Designing an antibody against a Gfo/Idh/MocA-like oxidoreductase domain

The most distinctive residue of this site is an isoleucine on a strand near the end of the target, which offers a binder both a backbone for hydrogen bonding and a nonpolar side chain for packing. The target is a Gfo/Idh/MocA-like oxidoreductase N-terminal domain-containing protein from Pseudomonadota, possibly just one domain of it.

Target sequence: MKKINVAIVGSGYSTRIFHVPFFKNDHRFNVIKFFERSTTRALAWFPNIDIVSNFEKLLTDEVDLIVISQ

Starting antibody Fv: VH: EVQLVQSGAEVKKPGASVKVSCKASGYDFTVRQTHWVRQAPGQGLEWIGGILPVLGIIKYRQKFQGRVTMTADTSTSTVYMELSSLRSEDTAVYYCARARRAVVFGDGDATFDVWGQGTLVTVSS VL: DVQVTQSPSSLSASVGDRVTITCRSSQSILNIFGKLQLSWYLHKPGKAPQLLIYEASNRASGVPDRFSGSGSGTDFTLTISSLQPEDFATYYCMQGYSGSWTFGQGTKVEIK

Folding the sequences together gives this model.
């Protein structure tokens, strides 16, 4: 089964509590990128994750779904 | 080829329901938002709602809240819109449309790049 | 909800004319990606709407060069540089900021 490649925008409270556990525990998804403007908080959840600070790097063919944390 | 194909025209009486289908092909419809837009005779385009099938996330314009239901069938790559308690002013052509970018609802991409051919729903006594 | 207002409601023009249609949003529609959430559609009777311009200024695939979009803040413009007979249609702007989708009321372009 091909996994859905997910990029997550933001690393705040909602991301930590809701989005990370959800996507990490669901075998349909592979979280491959985070957007963080100036931090690297995502490394605490995904030690080798690609963290980008340029939104255009999220808009690539390898990303199947972009999740925006409000 | 990316394509949205809708079910055929429907004639309904006031108070009935209608269920319009939108079959997607050429892409993974589960990770794209599918939206519904209608045009009543002599009127402009009106957004009804949208669905992101993979997460089961649905959003309706408040005007339609309580009368509209959107669902998806992954096995047939089909999105459905059901409108209940039909009135004569619900007479319109109903379109499905795909969001250009694969984004969960929110401050993302809000452009509809592929449209179905339209389904005429006529509500008359 | 963010509202969008189009002007004019209709216009008449000749083949070869430059046509300008404006759309104004009730607030900024710049998303977190730095993209203006304003798109333009062409709609002919009996046909599905067709995307012309996305993110205010990007031409969709297969759309002729005579169509261009511009704008910033809350003011947006669709320009047809040299009107062709097949451009007789109704044009809509649409905003899609913050999970809300609103069309302008439309501009009917009639050929003189």
């Amino acid at each position: 089964m091909k996994k859905i490649n997910v990029a997550i925008v933001g690393s705040g409270y909602s991301t930590r509590i809701f989005h990370v556990p959800f996507f990490k525990n669901d075998h349909r998804f592979n979280v491959i990128k985070f957007f963080e403007r100036s931090t690297t908080r995502a490394l605490a959840w995904f030690p080798n994750i690609d963290i980008v600070s340029n939104f255009e790097k999220l808009l690539t063919d390898e990303v199947d779904l972009i999740v925006i944390s409000q | 080829e990316v394509q949205l194909v809708q079910s055929g025209a429907e004639v309904k009486k006031p108070g009935a329901s209608v269920k319009v289908s939108c079959k997607a092909s050429g892409y993974d419809f589960t990770v794209r938002q599918t939206h519904w837009v209608r045009q009543a005779p002599g009127q402009g385009l009106e957004w009804i709602g949208g669905i992101l099938p993979v997460l089961g996330i649905i959003k309706y314009r408040q005007k339609f809240q309580g009368r509209v239901t959107m669902t998806a069938d992954t096995s047939t790559s089909t999105v459905y819109m059901e409108l209940s308690s039909l009135r004569s002013e619900d007479t319109a052509v109903y379109y499905c449309a795909r969001a250009r970018r694969a984004v969960v609802f929110g401050d993302g991409d809000a452009t509809f790049d592929v449209w179905g051919q339209g389904t005429l729903v006529t509500v008359s006594s | 909800d963010v509202q969008v207002t189009q002007s004019p409601s209709s216009l008449s023009a000749s083949v070869g004319d430059r046509v300008t249609i404006t759309c104004r949003s009730s607030q900024s529609i710049l998303n977190i990606f730095g993209k203006l959430q304003l798109s333009w559609y062409l709609h002919k009777p009996g046909k599905a709407p067709q995307l012309l311009i996305y993110e205010a200024s990007n031409r969709a695939s297969g759309v002729p060069d005579r169509f261009s979009g511009s704008g910033s803040g809350t003011d947006f413009t669709l320009t047809i540089s040299s009107l062709q007979p097949e451009d007789f249609a109704t044009y809509y702007c649409m905003q899609g900021y913050s999970g809300s989708w609103t069309f302008g009321q439309g501009t009917k372009v009639e050929i003189k």

All structures and binding outcomes here are predictions, with no experimental measurements behind them. Numbering runs sequentially along each chain.

At the start, heavy-chain A102 and V104 in CDR-H3 pair their backbones with that isoleucine, target I66, while heavy-chain V103 rests against target I66 and I68. On one flank, heavy-chain L55 meets target F22 and F23. On the other, light-chain I32 and F33 meet target F55 and I68. Each round is compared with the baseline, the best design so far.

1. In the heavy-chain L55→W, V103→W and V104→I variant, the binder's predicted hold on the target is weaker. No reliable bound arrangement emerges, so the new contacts are unknown. All three replacements enlarge side chains that already touch the target, including V104, which lies against target L65 and V67. Crowding is plausible, but no single replacement can be blamed. The starting design remains the baseline.

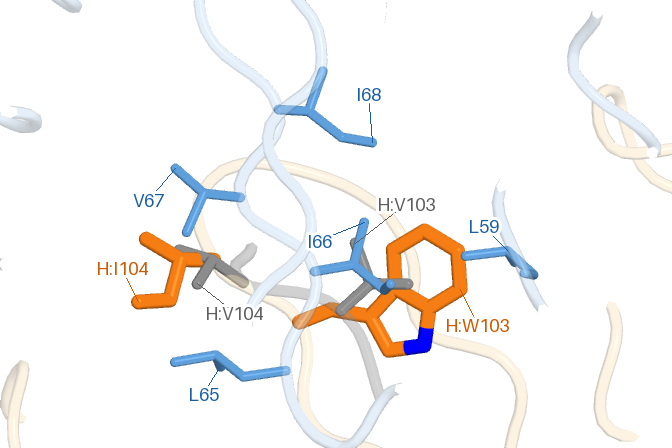
Heavy-chain V104→I and V103→W near target L65, I66, V67 and I68, with old side chains gray, new ones orange and target residues blue. Here and below, any dashes link polar atoms that lie close in one sampled model; the description keeps to bonds found in a majority of the models.

2. If the binder undergoes heavy-chain V104→A, its complex with the target is predicted to form more readily. Alanine gives up target L65, keeps V67 and the backbone bond to I66, and adds a backbone bond to I68. Heavy-chain A102 and F105 gain target L65 and V67, respectively, although heavy-chain V103 loses I66. The smaller side chain probably lets the loop lie closer along the strand. This design becomes the baseline.

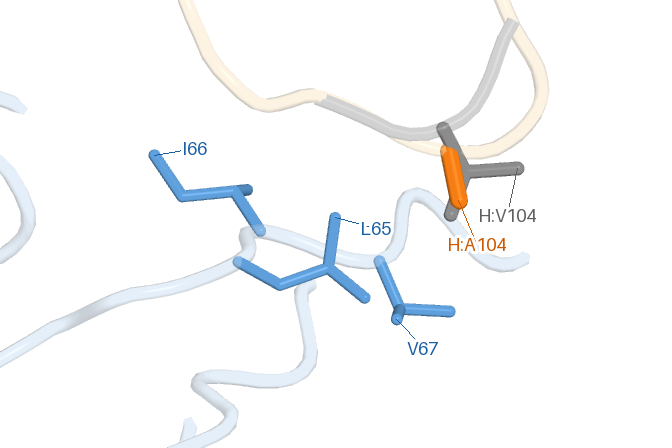
Heavy-chain V104→A beside target L65, I66 and V67.

3. Heavy-chain R101→M and A104→L with light-chain F33→Y render the binder less potent in predicted binding. Methionine trades target L59 for F55, leucine loses the backbone bond to target I68, and tyrosine loses target V9. Packing also shifts at heavy-chain L55, A102 and V103. The missing bond fits the idea that bulk at 104 hinders strand pairing, though the three effects cannot be separated. The baseline stands.

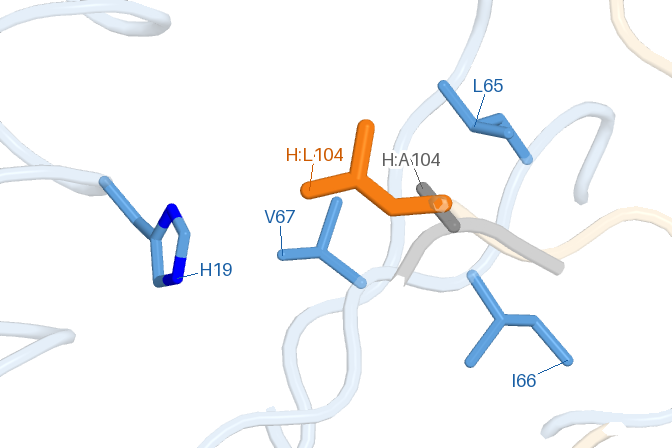
Heavy-chain A104→L with target H19, L65, I66 and V67.

4. In the heavy-chain A102→S variant, the computed hold on the target is about the same. Serine preserves the contact with target L65 and the backbone pairing with I66, and adds a hydrogen bond to the backbone of target D64. A hydroxyl must shed water to make such a bond, which may cancel the gain. Alanine stays.

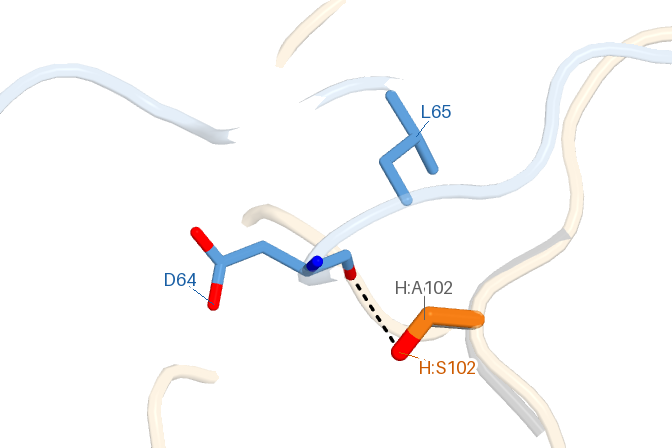
Heavy-chain A102→S next to target D64 and L65.

5. With heavy-chain V31→T, the complex is expected to form about as readily as before. This CDR-H1 position leans on target I4, a strand residue, with either side chain. Threonine has nearly the same branched shape as valine, so the contact seems to tolerate a hydroxyl in place of a methyl group. The baseline keeps valine.

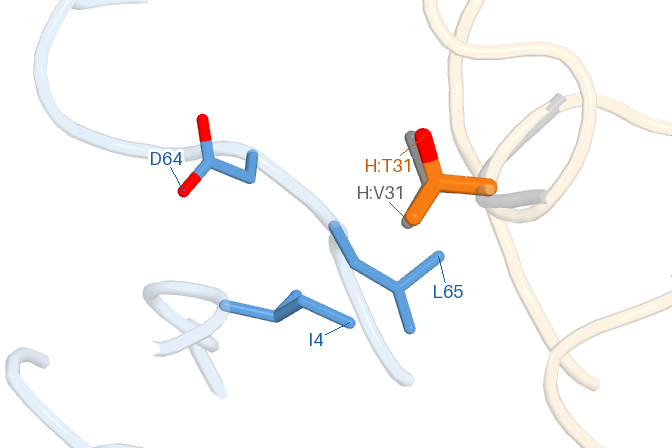
Heavy-chain V31→T near target I4, D64 and L65.

6. Heavy-chain L55→F and R101→Y with light-chain L30→I render the binder more potent in modelled binding. In CDR-H2, the new phenylalanine keeps target F22, F23 and F29 and also reaches L65. Tyrosine retains target L59 and adds target F55, while light-chain position 30 makes no lasting contact before or after. Elsewhere, heavy-chain V31 gains target L65, heavy-chain V103 regains I66, and light-chain F33 gains L58. Aromatic rings plausibly suit these hydrophobic patches, but the credit belongs to the set, and all three replacements enter the baseline.

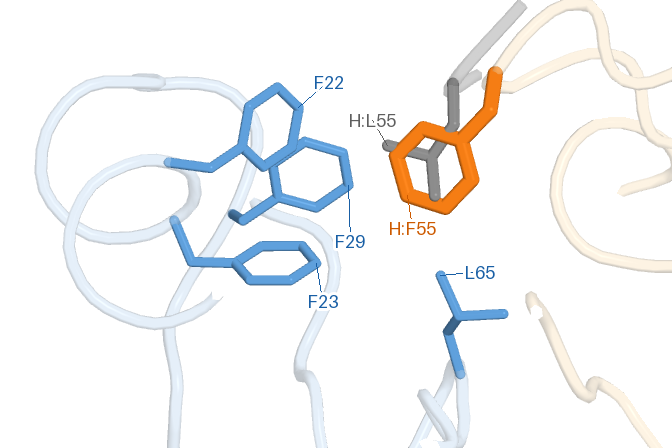
Heavy-chain L55→F among target F22, F23, F29 and L65.

7. In the heavy-chain A102→L variant, the predicted hold is much weaker. The backbone bond to target I66 survives, but leucine loses alanine's contact with L65, which heavy-chain A104 picks up. Heavy-chain V103 loses target I66, and heavy-chain V54 loses its backbone hydrogen bond to target R28. A larger side chain apparently fits poorly here and disturbs even a neighbouring loop. It is not kept.

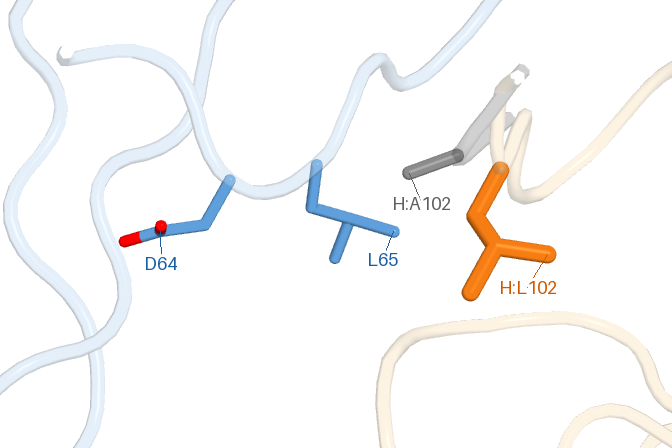
Heavy-chain A102→L beside target D64 and L65.

8. If the binder undergoes heavy-chain A102→K, the complex is predicted to form far less readily. Lysine still pairs with target I66, but leaves L65 to lie against D64 and hydrogen-bond to the backbone of V63. Heavy-chain A104 gains packing with target L65 and V67 yet loses its backbone bond to I68, and heavy-chain V103 and F105 lose I66 and V67, respectively. Accommodating the long side chain seems to distort the loop's fit along the strand. The baseline is unchanged.

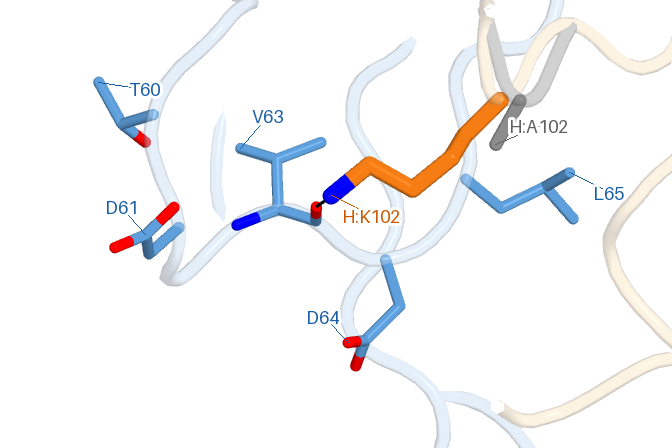
Heavy-chain A102→K with target T60, D61, V63, D64 and L65.

9. Heavy-chain Y101→E and A104→V with light-chain I30→L render the binder far less potent in predicted binding. The variant cannot be placed on the target with confidence, so only the old contacts guide us. Glutamate puts a charge where tyrosine covered target F55 and L59, near the acidic E56, and valine reverses round 2. Both could hurt, whereas light-chain I30 has no steady contact to lose. None is carried forward.

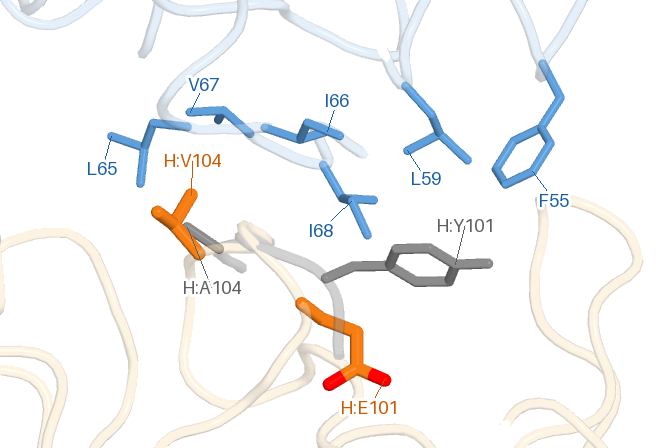
Heavy-chain A104→V and Y101→E near target F55, L59, I66 and I68.

10. In the heavy-chain V54→S, F55→Y and G108→P variant, the computed hold is much weaker. In the baseline, V54 touches target F29 and bonds to R28, heavy-chain F55 sits among the target's phenylalanines, and G108 only grazes target I68. The variant yields no dependable complex to compare. Hydroxyls may be unwelcome in that nonpolar patch, or proline may constrain CDR-H3, but the cause is unresolved. The baseline stands.

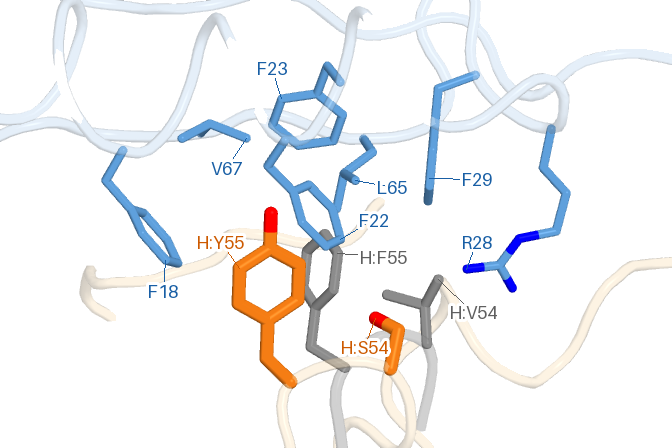
Heavy-chain F55→Y and V54→S near target F22, F23, R28 and F29.

11. After heavy-chain F55→V, the complex is expected to form less readily. Valine still touches target F22 and F23 but falls short of F29 and L65. Heavy-chain V31 loses target L65 and heavy-chain V103 loses I66, although heavy-chain F105 gains F18 and H19. This lone replacement suggests that the ring's reach across the patch matters, and phenylalanine stays.

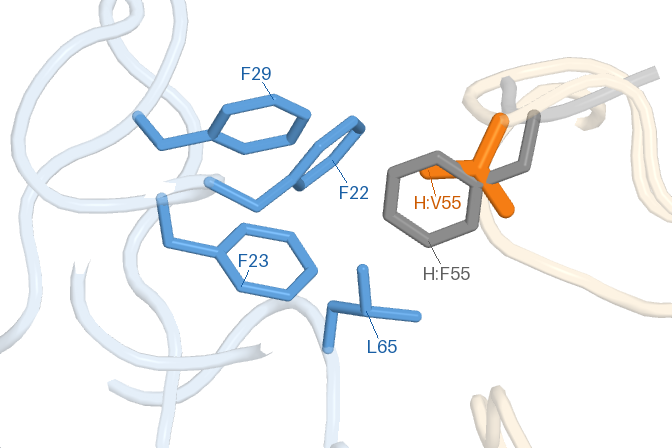
Heavy-chain F55→V among target F22, F23, F29 and L65.

12. Heavy-chain G108→I renders the binder more potent in predicted binding. Where glycine hardly reaches target I68, isoleucine packs against both I68 and target F55. It probably fills unused space between the target's strand and helix, burying nonpolar surface at no cost to other contacts. This CDR-H3 replacement joins the baseline.

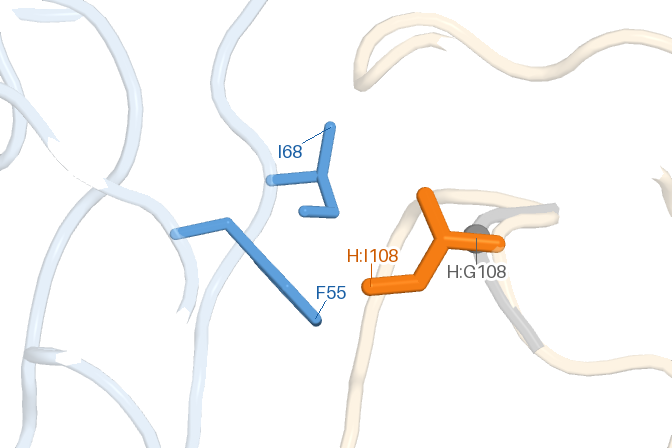
Heavy-chain G108→I beside target F55 and I68.

13. In the heavy-chain F105→W variant, the modelled hold is essentially unchanged. Phenylalanine rests on target V67, and tryptophan keeps that contact while extending to target F18, H19, F22 and F23. The contacts do not explain why this wider reach brings no clear benefit, a reminder that touching more of the target need not improve a design. The baseline retains phenylalanine.

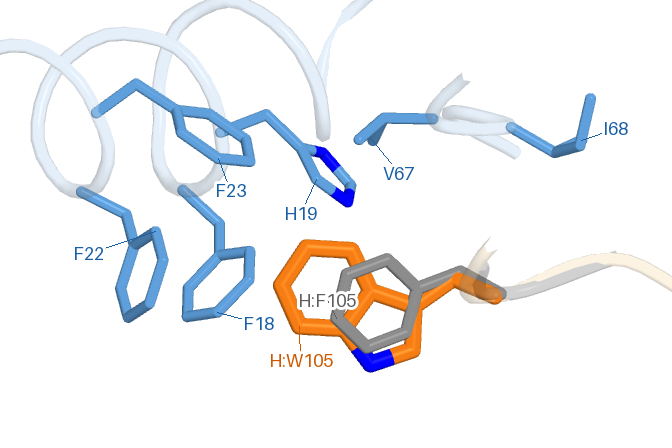
Heavy-chain F105→W with target F18, H19, F22, F23 and V67.

14. If the binder undergoes heavy-chain A102→H and F105→V with light-chain I32→E, the complex is predicted to form far less readily. The original residues provide, in order, backbone pairing with target I66, packing against V67 and a backbone hydrogen bond to R37. Their replacements have no trustworthy bound structure. Histidine may be too large for position 102, as leucine and lysine seem to be, but this round cannot isolate it. All three are dropped.

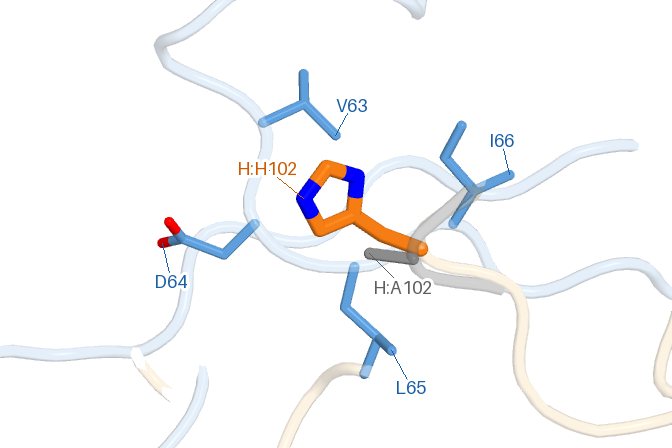
Heavy-chain A102→H near target V63, D64, L65 and I66.

15. Heavy-chain F105→V alone renders the binder much less potent in computed binding. Valine loses target V67 and merely brushes I68, so this replacement may also have contributed in round 14. Since tryptophan is tolerated, the position appears to need a large, perhaps aromatic, side chain to reach the strand. The baseline keeps its phenylalanine.

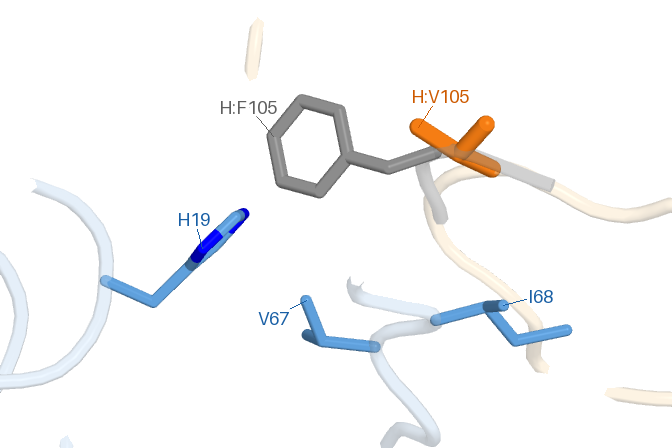
Heavy-chain F105→V beside target H19, V67 and I68.

16. In the light-chain F33→M variant, the predicted hold is weaker. In the baseline, this CDR-L1 ring contacts target V9, F35 and F55. Methionine keeps the aromatic partners but loses V9. A flexible chain probably fills this hydrophobic patch less well than a flat ring does, and the replacement is not kept.

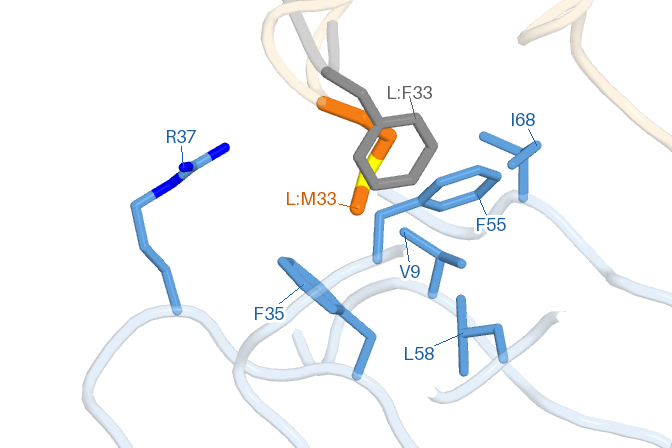
Light-chain F33→M among target V9, F35, F55 and I68.

The best design overall is the baseline set in round 12. It carries heavy-chain L55→F, R101→Y, V104→A and G108→I with light-chain L30→I. Its interface is modelled with confidence, and it is predicted to bind far better than the starting antibody.

Final sequence: VH: EVQLVQSGAEVKKPGASVKVSCKASGYDFTVRQTHWVRQAPGQGLEWIGGILPVFGIIKYRQKFQGRVTMTADTSTSTVYMELSSLRSEDTAVYYCARARYAVAFGDIDATFDVWGQGTLVTVSS VL: DVQVTQSPSSLSASVGDRVTITCRSSQSIINIFGKLQLSWYLHKPGKAPQLLIYEASNRASGVPDRFSGSGSGTDFTLTISSLQPEDFATYYCMQGYSGSWTFGQGTKVEIK

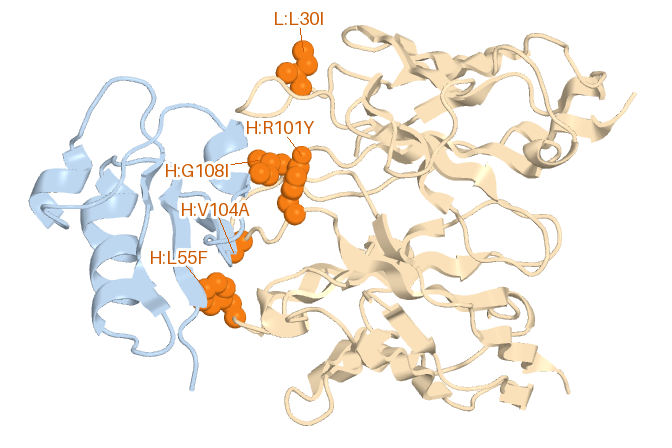
The whole final complex, with the target pale blue, the binder pale orange and side chains that differ from the start as orange spheres.

The predictions favor a binder whose CDR-H3 pairs backbone to backbone with target I66 and I68. That pairing comes from heavy-chain positions 102 and 104, which do best when small: alanine or serine at 102, and alanine at 104. Larger hydrophobic residues surround them, with heavy-chain V103 on the strand, phenylalanine or tryptophan at heavy-chain 105 over target V67, and isoleucine at heavy-chain 108 bridging target F55 and I68.

On the flanks, the predictions favor phenylalanine at heavy-chain 55 and light-chain 33. Heavy-chain Y101 fits against target F55 and L59, though its benefit is never isolated, and heavy-chain 31 accepts valine or threonine. The final interface also has hydrogen bonds from heavy-chain V54 to target R28 and from light-chain I32 to target R37, and a salt bridge from light-chain K35 to target E56, none tested alone. The changes to avoid are added bulk at heavy-chain 102 or 104 and swapping the rings at heavy-chain 55, heavy-chain 105 or light-chain 33 for smaller side chains.